Shaping a minibinder for a Xanthomonas PH domain-containing protein

The target is a PH domain-containing protein from Xanthomonas, or possibly one domain of it: MDTQNHEWMQAVTDALSDLLAARVAQATLLEAMLVSHPEPAALRKAWDELSSQRIAVVAQNKATAQVERPMDGYTLEQFQAWEEKFRRYFPRDLNASSDDAPG

The starting binder has 65 residues: MTEIQIFLITLISKTQSAIDQFEERKEYKKKNYKGKRRDRAVEFLQDEIDVFEFLKSQFEEALNS

Folding the sequences together gives this model.
Amino acid sequence: MDTQNHEWMQAVTDALSDLLAARVAQATLLEAMLVSHPEPAALRKAWDELSSQRIAVVAQNKATAQVERPMDGYTLEQFQAWEEKFRRYFPRDLNASSDDAPG
Amino acid sequence: MTEIQIFLITLISKTQSAIDQFEERKEYKKKNYKGKRRDRAVEFLQDEIDVFEFLKSQFEEALNS
């Protein structure tokens, strides 16, 4: 077919394939961390700190921008989605051991 | 079939391959593990499947437009 279209489509296909493979590898690392982490509370705390820093950067960029920044919206949605996931994976409230009566 | 249709079908197939890997892994965890750590792994794997399913659906929508 058109050589230029073939080259363009092949480049996009290769880039997507690389990103999909990278995401699978990253998901494998994330799963390993989620199920084997020796201190889940520390993991949650690190997430809270790092995600808050990134959210603050996005908010600062939006406050100083004179034009809409659509990628900022996508970024915030992703952080919200991950916060909801972490809440399900690692509840902050200690409910399972919460019948921890003094004595 | 047009070049664009073949391209979109290829992207769908690659995305489905990732979904299939996570589905097999999820089922393996459900069958071979127990407890809260297993439940967390299964929930995580399902969340990842949902991400790839959404991506696949966007390619499918473009193919059918």
């Amino acid at each position: 077919m058109d050589t230029q279209n073939h080259e363009w489509m092949q480049a996009v296909t290769d880039a997507l394939s690389d990103l999909l493979a990278a995401r699978v590898a990253q998901a494998t690392l994330l799963e390993a961390m989620l199920v084997s982490h020796p201190e889940p509370a520390a993991l949650r705390k690190a997430w809270d700190e790092l995600s808050s820093q990134r959210i603050a950067v996005v908010a600062q960029n939006k406050a100083t921008a004179q034009v809409e920044r659509p990628m900022d919206g996508y970024t915030l949605e992703q952080f919200q989605a991950w916060e909801e996931k972490f809440r399900r994976y690692f509840p902050r409230d200690l409910n399972a051991s919460s019948d921890d009566a003094p004595g | 079939m047009t070049e664009i249709q073949i391209f979109l079908i290829t992207l769908i197939s690659k995305t489905q391959s990732a979904i299939d890997q996570f589905e097999e892994r999820k089922e393996y965890k459900k069958k071979n593990y127990k407890g809260k750590r297993r439940d967390r792994a299964v929930e995580f794997l399902q969340d990842e499947i949902d991400v790839f399913e959404f991506l696949k659906s966007q390619f499918e929508e473009a193919l059918n437009s």

The site is mostly helical. It runs from the target's Met9, Val12 and Leu16, past Arg23 and Glu31, to a patch around Leu34, Trp82 and Tyr89, edged by Lys85 and Arg88. The binder meets it with two helices joined by a loop around positions 33 to 35.

All structures and binding effects here are predicted from modelled interfaces, not measured. Each trial mutates the parent sequence, meaning the best design so far. Mutated residues are always the binder's, and the residues they touch are the target's.

Do p.Phe22Ser and p.Leu45Ile make a better binder? Phe22, in the first helix, rests on Val24 and Ala27; Leu45, in the second, on Glu31. No, the prediction is a poorer binder. No reliable pose emerges, though serine presumably gives up hydrophobic contact.

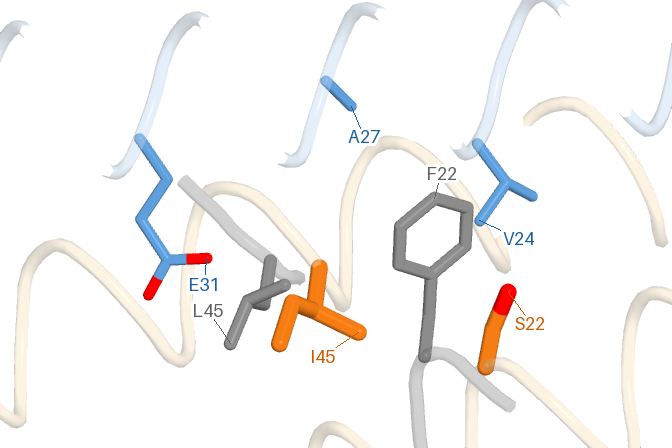
p.Phe22Ser and p.Leu45Ile, with old side chains gray and new ones orange, beside target Val24, Ala27 and Glu31 in blue. Each close-up shows one of several predicted models, with close polar atoms joined by dashes; some don't hold up in repeat predictions, and the text doesn't count them.

Would p.Leu45Arg with p.Phe59Tyr outcompete the parent sequence? These second-helix residues touch Glu31 and Leu16, respectively. No, it is expected to lose. Arginine might pair with Glu31, but the binder's placement is too uncertain to tell.

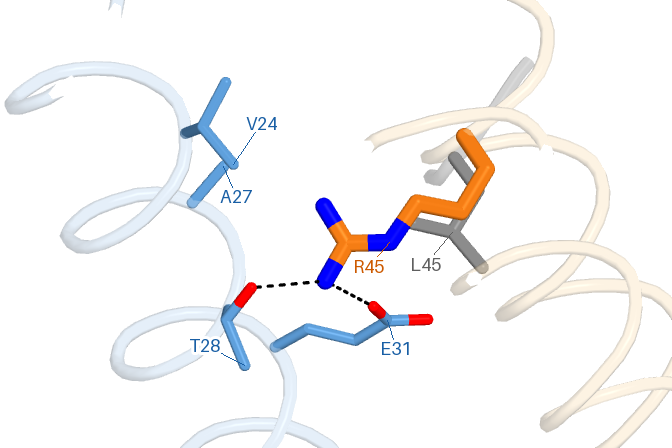
p.Leu45Arg beside target Val24, Ala27, Thr28 and Glu31.

Do p.Glu3Lys, p.Arg40Lys and p.Asp47Ser give the target a stronger partner? Glu3 touches Met9, Arg40 hydrogen-bonds to the Leu34 and Tyr89 backbones, and Asp47 forms a salt bridge with Arg88. No, a weaker one is predicted. The pose is unresolved; shorter side chains may miss those polar links.

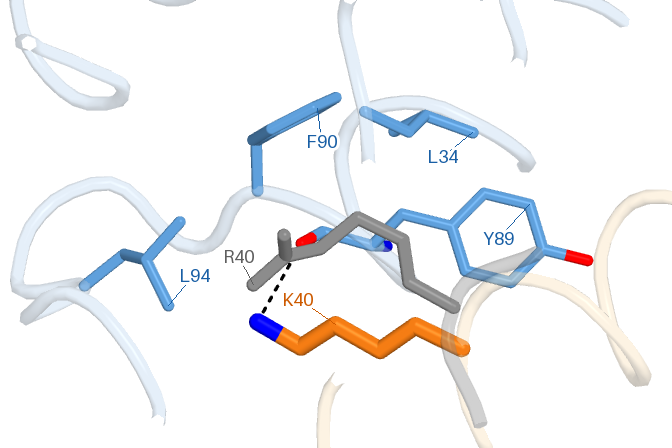
p.Arg40Lys with target Leu34, Tyr89, Phe90 and Leu94.

Is the version with p.Glu43Phe and p.Phe52Asp better? In the second helix, Glu43 pairs with Arg88, while Phe52 lies against Leu20 and Arg23. No, it is computed to be poorer, without a dependable pose. Losing the charge that complements Arg88 may contribute.

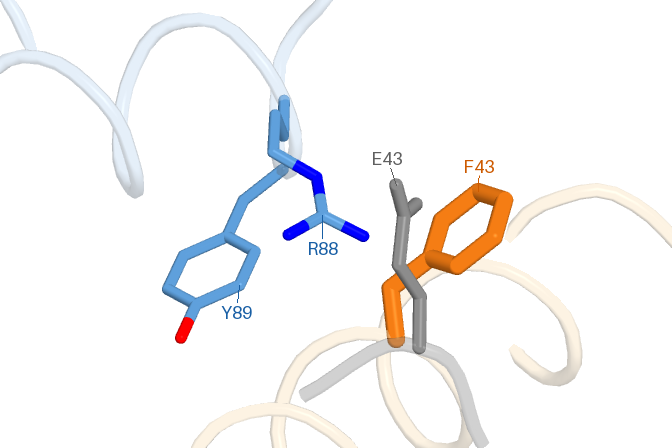
p.Glu43Phe beside target Arg88 and Tyr89.

Could p.Arg25Asn with p.Phe44Met beat the parent sequence? Arg25 bonds to Thr28 and Glu31, and Phe44 sits among Leu30, Leu34, Trp82 and Tyr89. No, it is predicted to lose. With no trustworthy structure, the cause stays open.

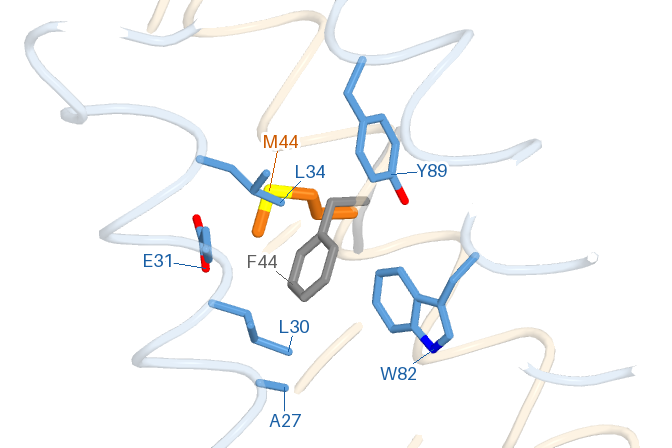
p.Phe44Met, overlaid on the earlier design's pose, among target Leu30, Leu34, Trp82 and Tyr89.

Does a stronger partner come from p.Lys14Leu, p.Gln21Val, p.Glu43Trp and p.Phe44Tyr? Lys14 touches Thr13, Gln21 grazes Val24, Glu43 pairs with Arg88, and Phe44 occupies the Trp82 patch. No, a weaker one is expected. The model cannot place it reliably, so contacts offer no explanation.

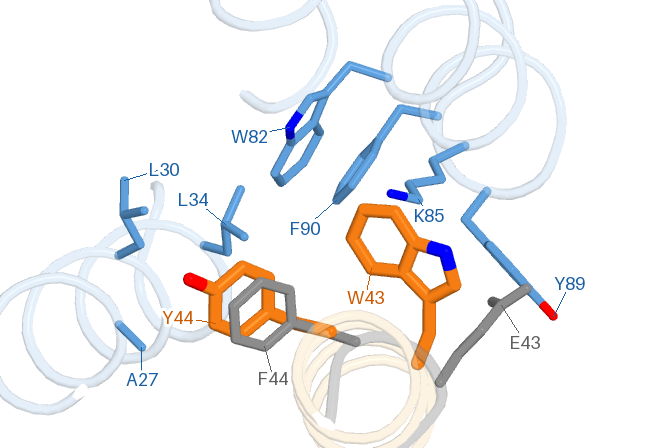
p.Phe44Tyr and p.Glu43Trp near target Leu34, Trp82, Lys85 and Tyr89.

Do p.Lys29Arg, p.Arg37Lys and p.Phe54Lys make a better binder? Flanking the loop, Lys29 pairs with Glu31 and Arg37 skims Val35 through His37; Phe54 has no steady partner. Yes, it is predicted to be better, and all three carry forward. Arg29 keeps the salt bridge and, like Lys37, packs against Val35. That packing may help, as may a polar residue outside the interface, but their shares cannot be separated.

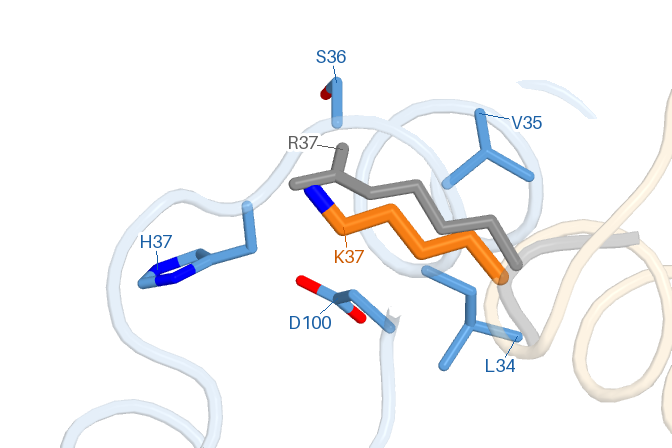
p.Arg37Lys beside target Val35, Ser36 and His37.

Would p.Lys37Arg with p.Phe44Leu outcompete this new parent sequence? Lys37 touches Val35, and Phe44 spans the patch from Ala27 to Tyr89. Yes, it is expected to, and both are kept. The restored Arg37 hydrogen-bonds to the His37 and Ser97 backbones, while Leu44 contacts Leu30, Glu31, Leu34 and Tyr89. The added bonds or leucine's smaller bulk may outweigh the backbone bonds that binder Arg40 loses.

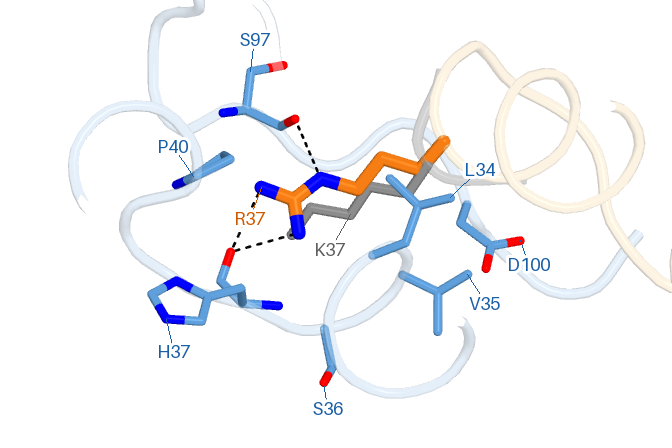
p.Lys37Arg with target Val35, His37, Ser97 and Asp100.

Do p.Gly35Phe and p.Arg38Asn yield a stronger partner? Gly35, in the loop, brushes Asp99, and nearby Arg38 brushes Asp100. No, an equivalent one is predicted, so the parent sequence stays. Neither replacement holds a steady contact, suggesting these positions are peripheral.

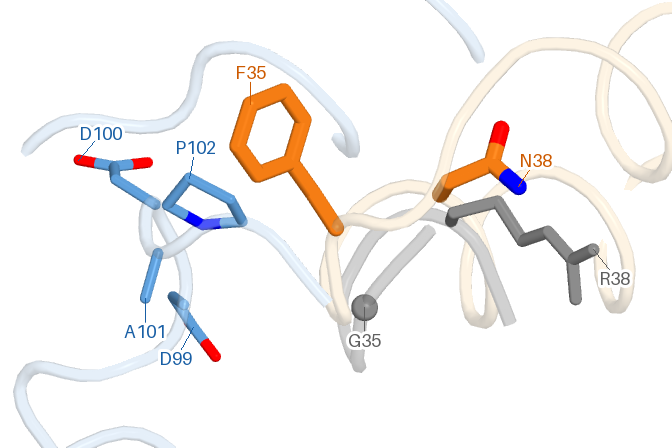
p.Gly35Phe and p.Arg38Asn near target Asp99 and Asp100.

Is the binder better with p.Leu11Ile, p.Ala18Tyr, p.Arg25Lys and p.Phe52Leu? Leu11 touches Thr13 and Leu16, Ala18 grazes Val24, Arg25 pairs with Glu31, and Phe52 covers Leu20 and Arg23. No, it is modelled as poorer. Ile11 trades Thr13 for Ser17, Tyr18 reaches Leu20 and Val24, Lys25 keeps the bridge, and Leu52 nearly loses contact. Binder Lys14 also leaves Thr13, so disturbed first-helix packing may be responsible.

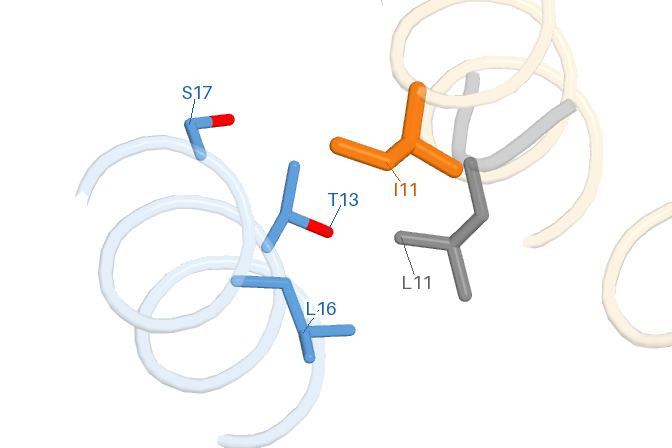
p.Leu11Ile beside target Thr13, Leu16 and Ser17.

Would p.Thr15Val, p.Arg29Ala, p.Val51Tyr and p.Phe52Val outcompete the parent sequence? Thr15 skims Leu20, Arg29 bridges to Glu31 and Asp100, Val51 grazes Arg23 and Lys85, and Phe52 rests on Leu20 and Arg23. Yes, the prediction favors this variant, and all four carry forward. Tyr51 packs against Arg23, while Val15, Ala29 and Val52 touch little or nothing. Binder Ala18, Gln21 and Phe22 gain contacts with Leu20, Val24 and Arg23, respectively, so perhaps the redistributed bulk lets the first helix settle closer.

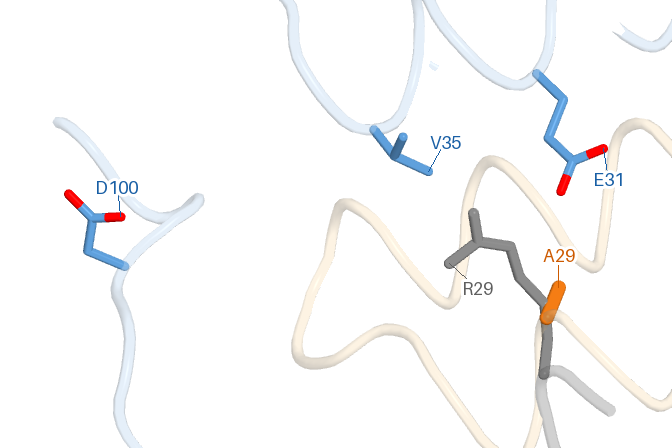
p.Arg29Ala with target Glu31, Val35 and Asp100.

Do p.Glu3Gln and p.Arg25His give a stronger partner? Glu3 hydrogen-bonds to His6 and touches Met9 but sits near the like-charged Asp2; Arg25 pairs with Glu31. No, they are computed to be equivalent, and neither mutation is kept. Gln3 retains only Met9, and His25 loses the salt bridge. Relief from repulsion may offset those losses, or the bonds may matter little.

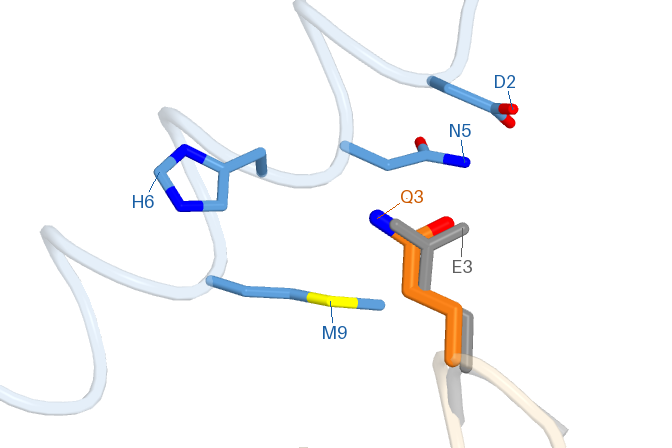
p.Glu3Gln beside target Asp2, Asn5, His6 and Met9.

Do p.Phe22Trp, p.Arg25His and p.Leu55Ile improve the binder? Phe22 lies on Arg23, Val24 and Ala27, Arg25 bridges to Glu31, and Leu55 brushes Leu16 and Leu20. No, predicted binding is poorer. Trp22 keeps the same neighbors, His25 loses the bridge, and Ile55 has no steady contact. Since His25 is tolerated in the previous trial, suspicion falls on the larger ring or the branched isoleucine.

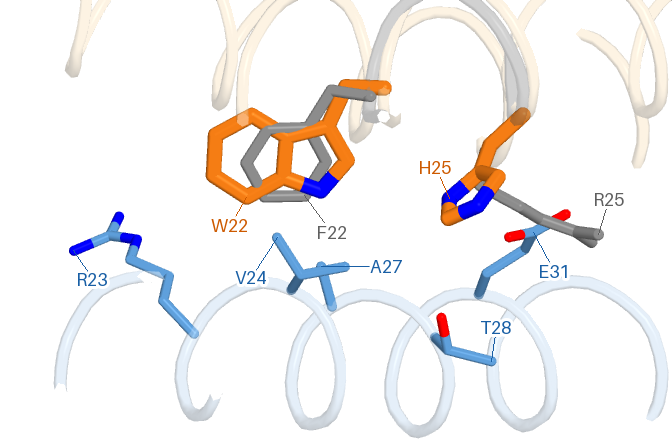
p.Phe22Trp and p.Arg25His near target Arg23, Val24, Ala27 and Glu31.

Could p.Ala29Asp, p.Arg37Val, p.Glu43Met and p.Glu48Ser beat the parent sequence? Ala29 grazes Glu31, Arg37 bonds to the Val35 and His37 backbones, Glu43 pairs with Arg88, and Glu48 with Arg23 and Lys85. No, this variant is expected to lose. Asp29 presses a negative charge against Glu31, Val37 and Met43 offer only packing, and Ser48 hydrogen-bonds to Arg23. Poorer charge matching is a likely cause.

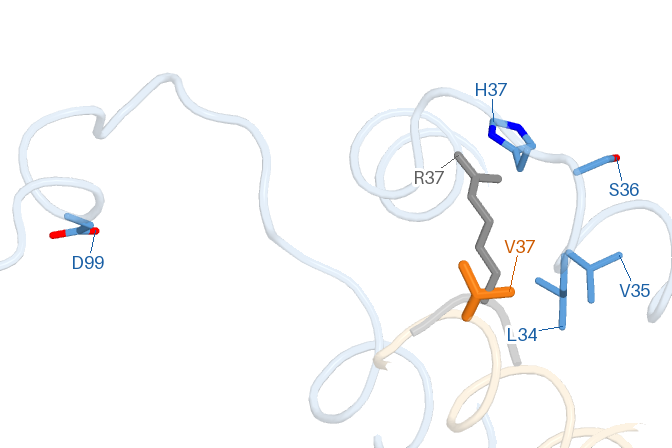
p.Arg37Val beside target Val35, Ser36 and His37.

Does the target gain a stronger partner from p.Phe7Tyr, p.Arg40Met, p.Leu45Phe and p.Tyr51Trp? Phe7 nestles against Trp8, Met9 and Val12, Arg40 again bonds to the Tyr89 backbone, Leu45 skims Glu31, and Tyr51 rests on Arg23. No, a far weaker one is predicted. No reliable pose remains, so crowding by larger rings and the loss of arginine's bond are only guesses.

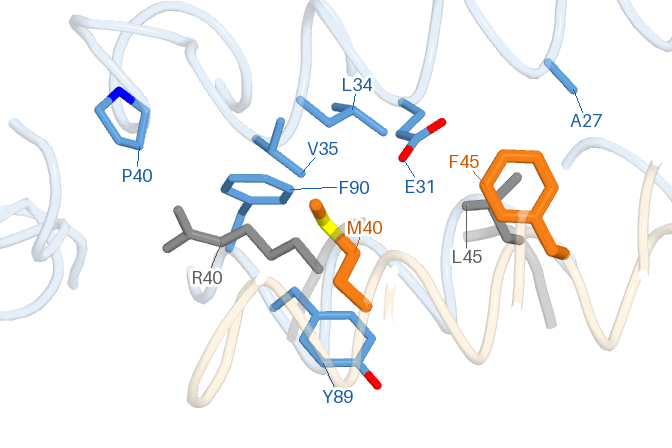
p.Arg40Met and p.Leu45Phe with target Glu31, Leu34, Tyr89 and Phe90.

Is the version with p.Leu44Phe and p.Tyr51Lys better? Leu44 sits among Leu30, Leu34, Trp82 and Tyr89, and Tyr51 lies on Arg23. No, it is computed to be poorer. Phe44 gains Ala27 but loses Tyr89, and Lys51 brings positive charge close to Arg23 and Lys85. Repulsion, bulk or both may be at work.

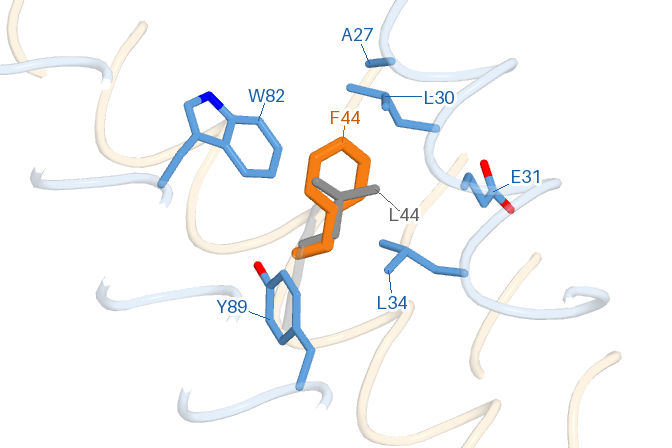
p.Leu44Phe among target Ala27, Leu30, Leu34, Trp82 and Tyr89.

Would p.Ile4Leu, p.Gln21Glu, p.Arg25Gln and p.Arg40Leu outcompete the parent sequence? Ile4 brushes Met9, Gln21 touches Val24, Arg25 pairs with Glu31, and Arg40 bonds to the Tyr89 backbone. No, a heavy loss is predicted. Leu4 and Glu21 keep the old contacts, but Gln25 and Leu40 drop their polar links, and binder Asp47 loses its bridge to Arg88. Leu40 still packs against Leu34, Tyr89 and Phe90, suggesting that packing cannot replace this polar network.

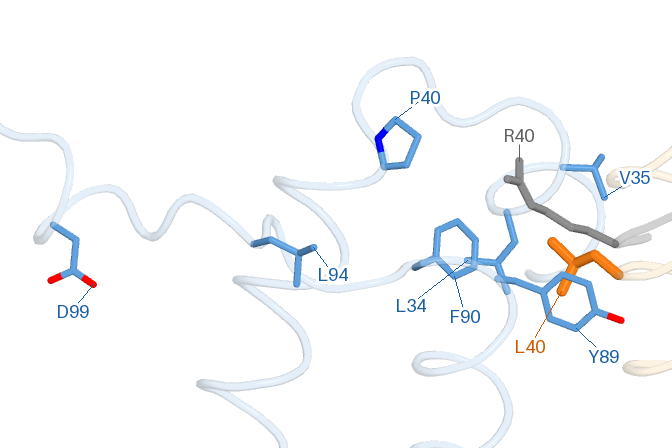
p.Arg40Leu beside target Leu34, Val35, Tyr89 and Phe90.

Do p.Gln21Lys, p.Phe22Leu and p.Val52Ile provide a stronger partner? Gln21 touches Val24, Phe22 covers Arg23, Val24 and Ala27, and Val52 has no lasting contact. No, the prediction is a tie, and the parent sequence stands. Lys21 only grazes Val24, Leu22 keeps just Val24, and Ile52 reaches Leu20. Gains and losses plausibly cancel.

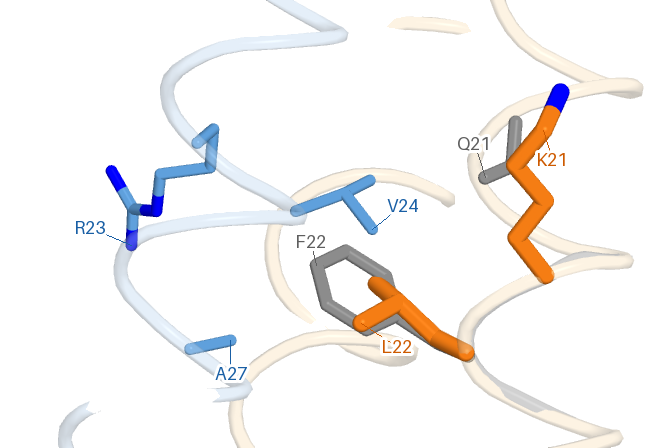
p.Phe22Leu and p.Gln21Lys near target Arg23, Val24 and Ala27.

Do p.Phe7Leu, p.Arg25Ser and p.Glu43Lys make a better binder? Phe7 contacts Trp8, Met9 and Val12, while Arg25 and Glu43 pair with Glu31 and Arg88, respectively. No, it is predicted to be far poorer. Leu7 reaches only Met9, and both salt bridges vanish. Reduced packing and lost charge pairing probably compound each other.

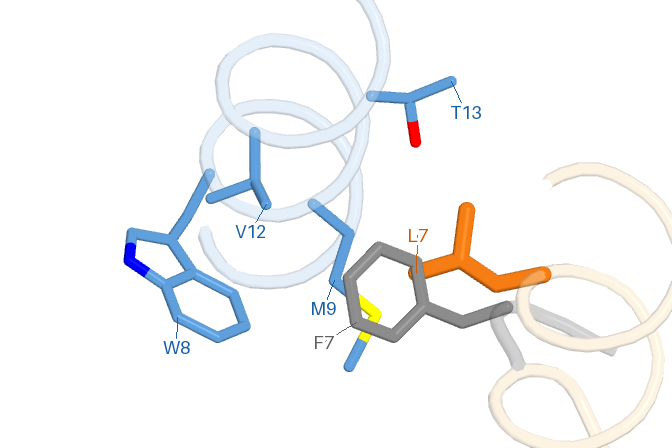
p.Phe7Leu beside target Trp8, Met9, Val12 and Thr13.

The best design, predicted to bind far better than the start and with a confidently modelled interface, carries p.Thr15Val, p.Lys29Ala, p.Phe44Leu, p.Val51Tyr, p.Phe52Val and p.Phe54Lys: MTEIQIFLITLISKVQSAIDQFEERKEYAKKNYKGKRRDRAVELLQDEIDYVEKLKSQFEEALNS

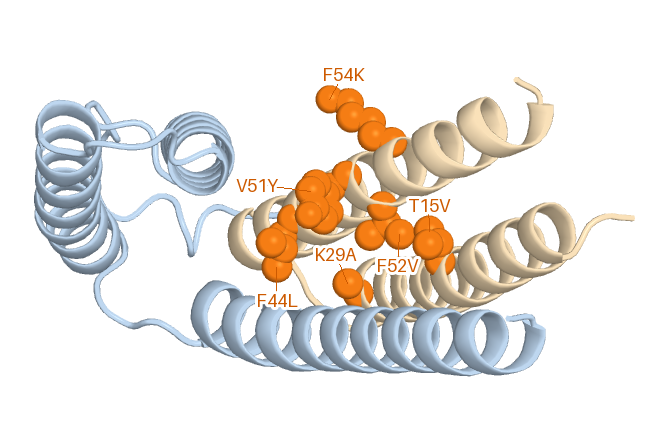
The final complex, with the target pale blue, the binder pale orange and side chains that differ from the start as orange spheres.

So what does this target want? Every trial combines mutations, so lessons about single positions remain inferences. The predictions favor a hydrophobic binder face: Phe7 against the target's Trp8, Met9 and Val12, Leu11 and Phe59 against its Leu16, Phe22 against its Val24, and a compact Leu44 in its Trp82 patch. They also favor an uncharged Tyr51 over the target's Arg23, with small residues sufficing at binder positions 29 and 52.

Around that face, the predictions favor acids at binder positions 43, 47 and 48, facing the target's Arg88, Lys85 and Arg23, and arginines at 37 and 40 that hydrogen-bond to its backbone. The salt bridge from binder Arg25 appears more negotiable. They disfavor designs that place a negative charge at binder position 29 or a positive one at 43 or 51, replace Phe7 or Arg40, or strip several polar links at once.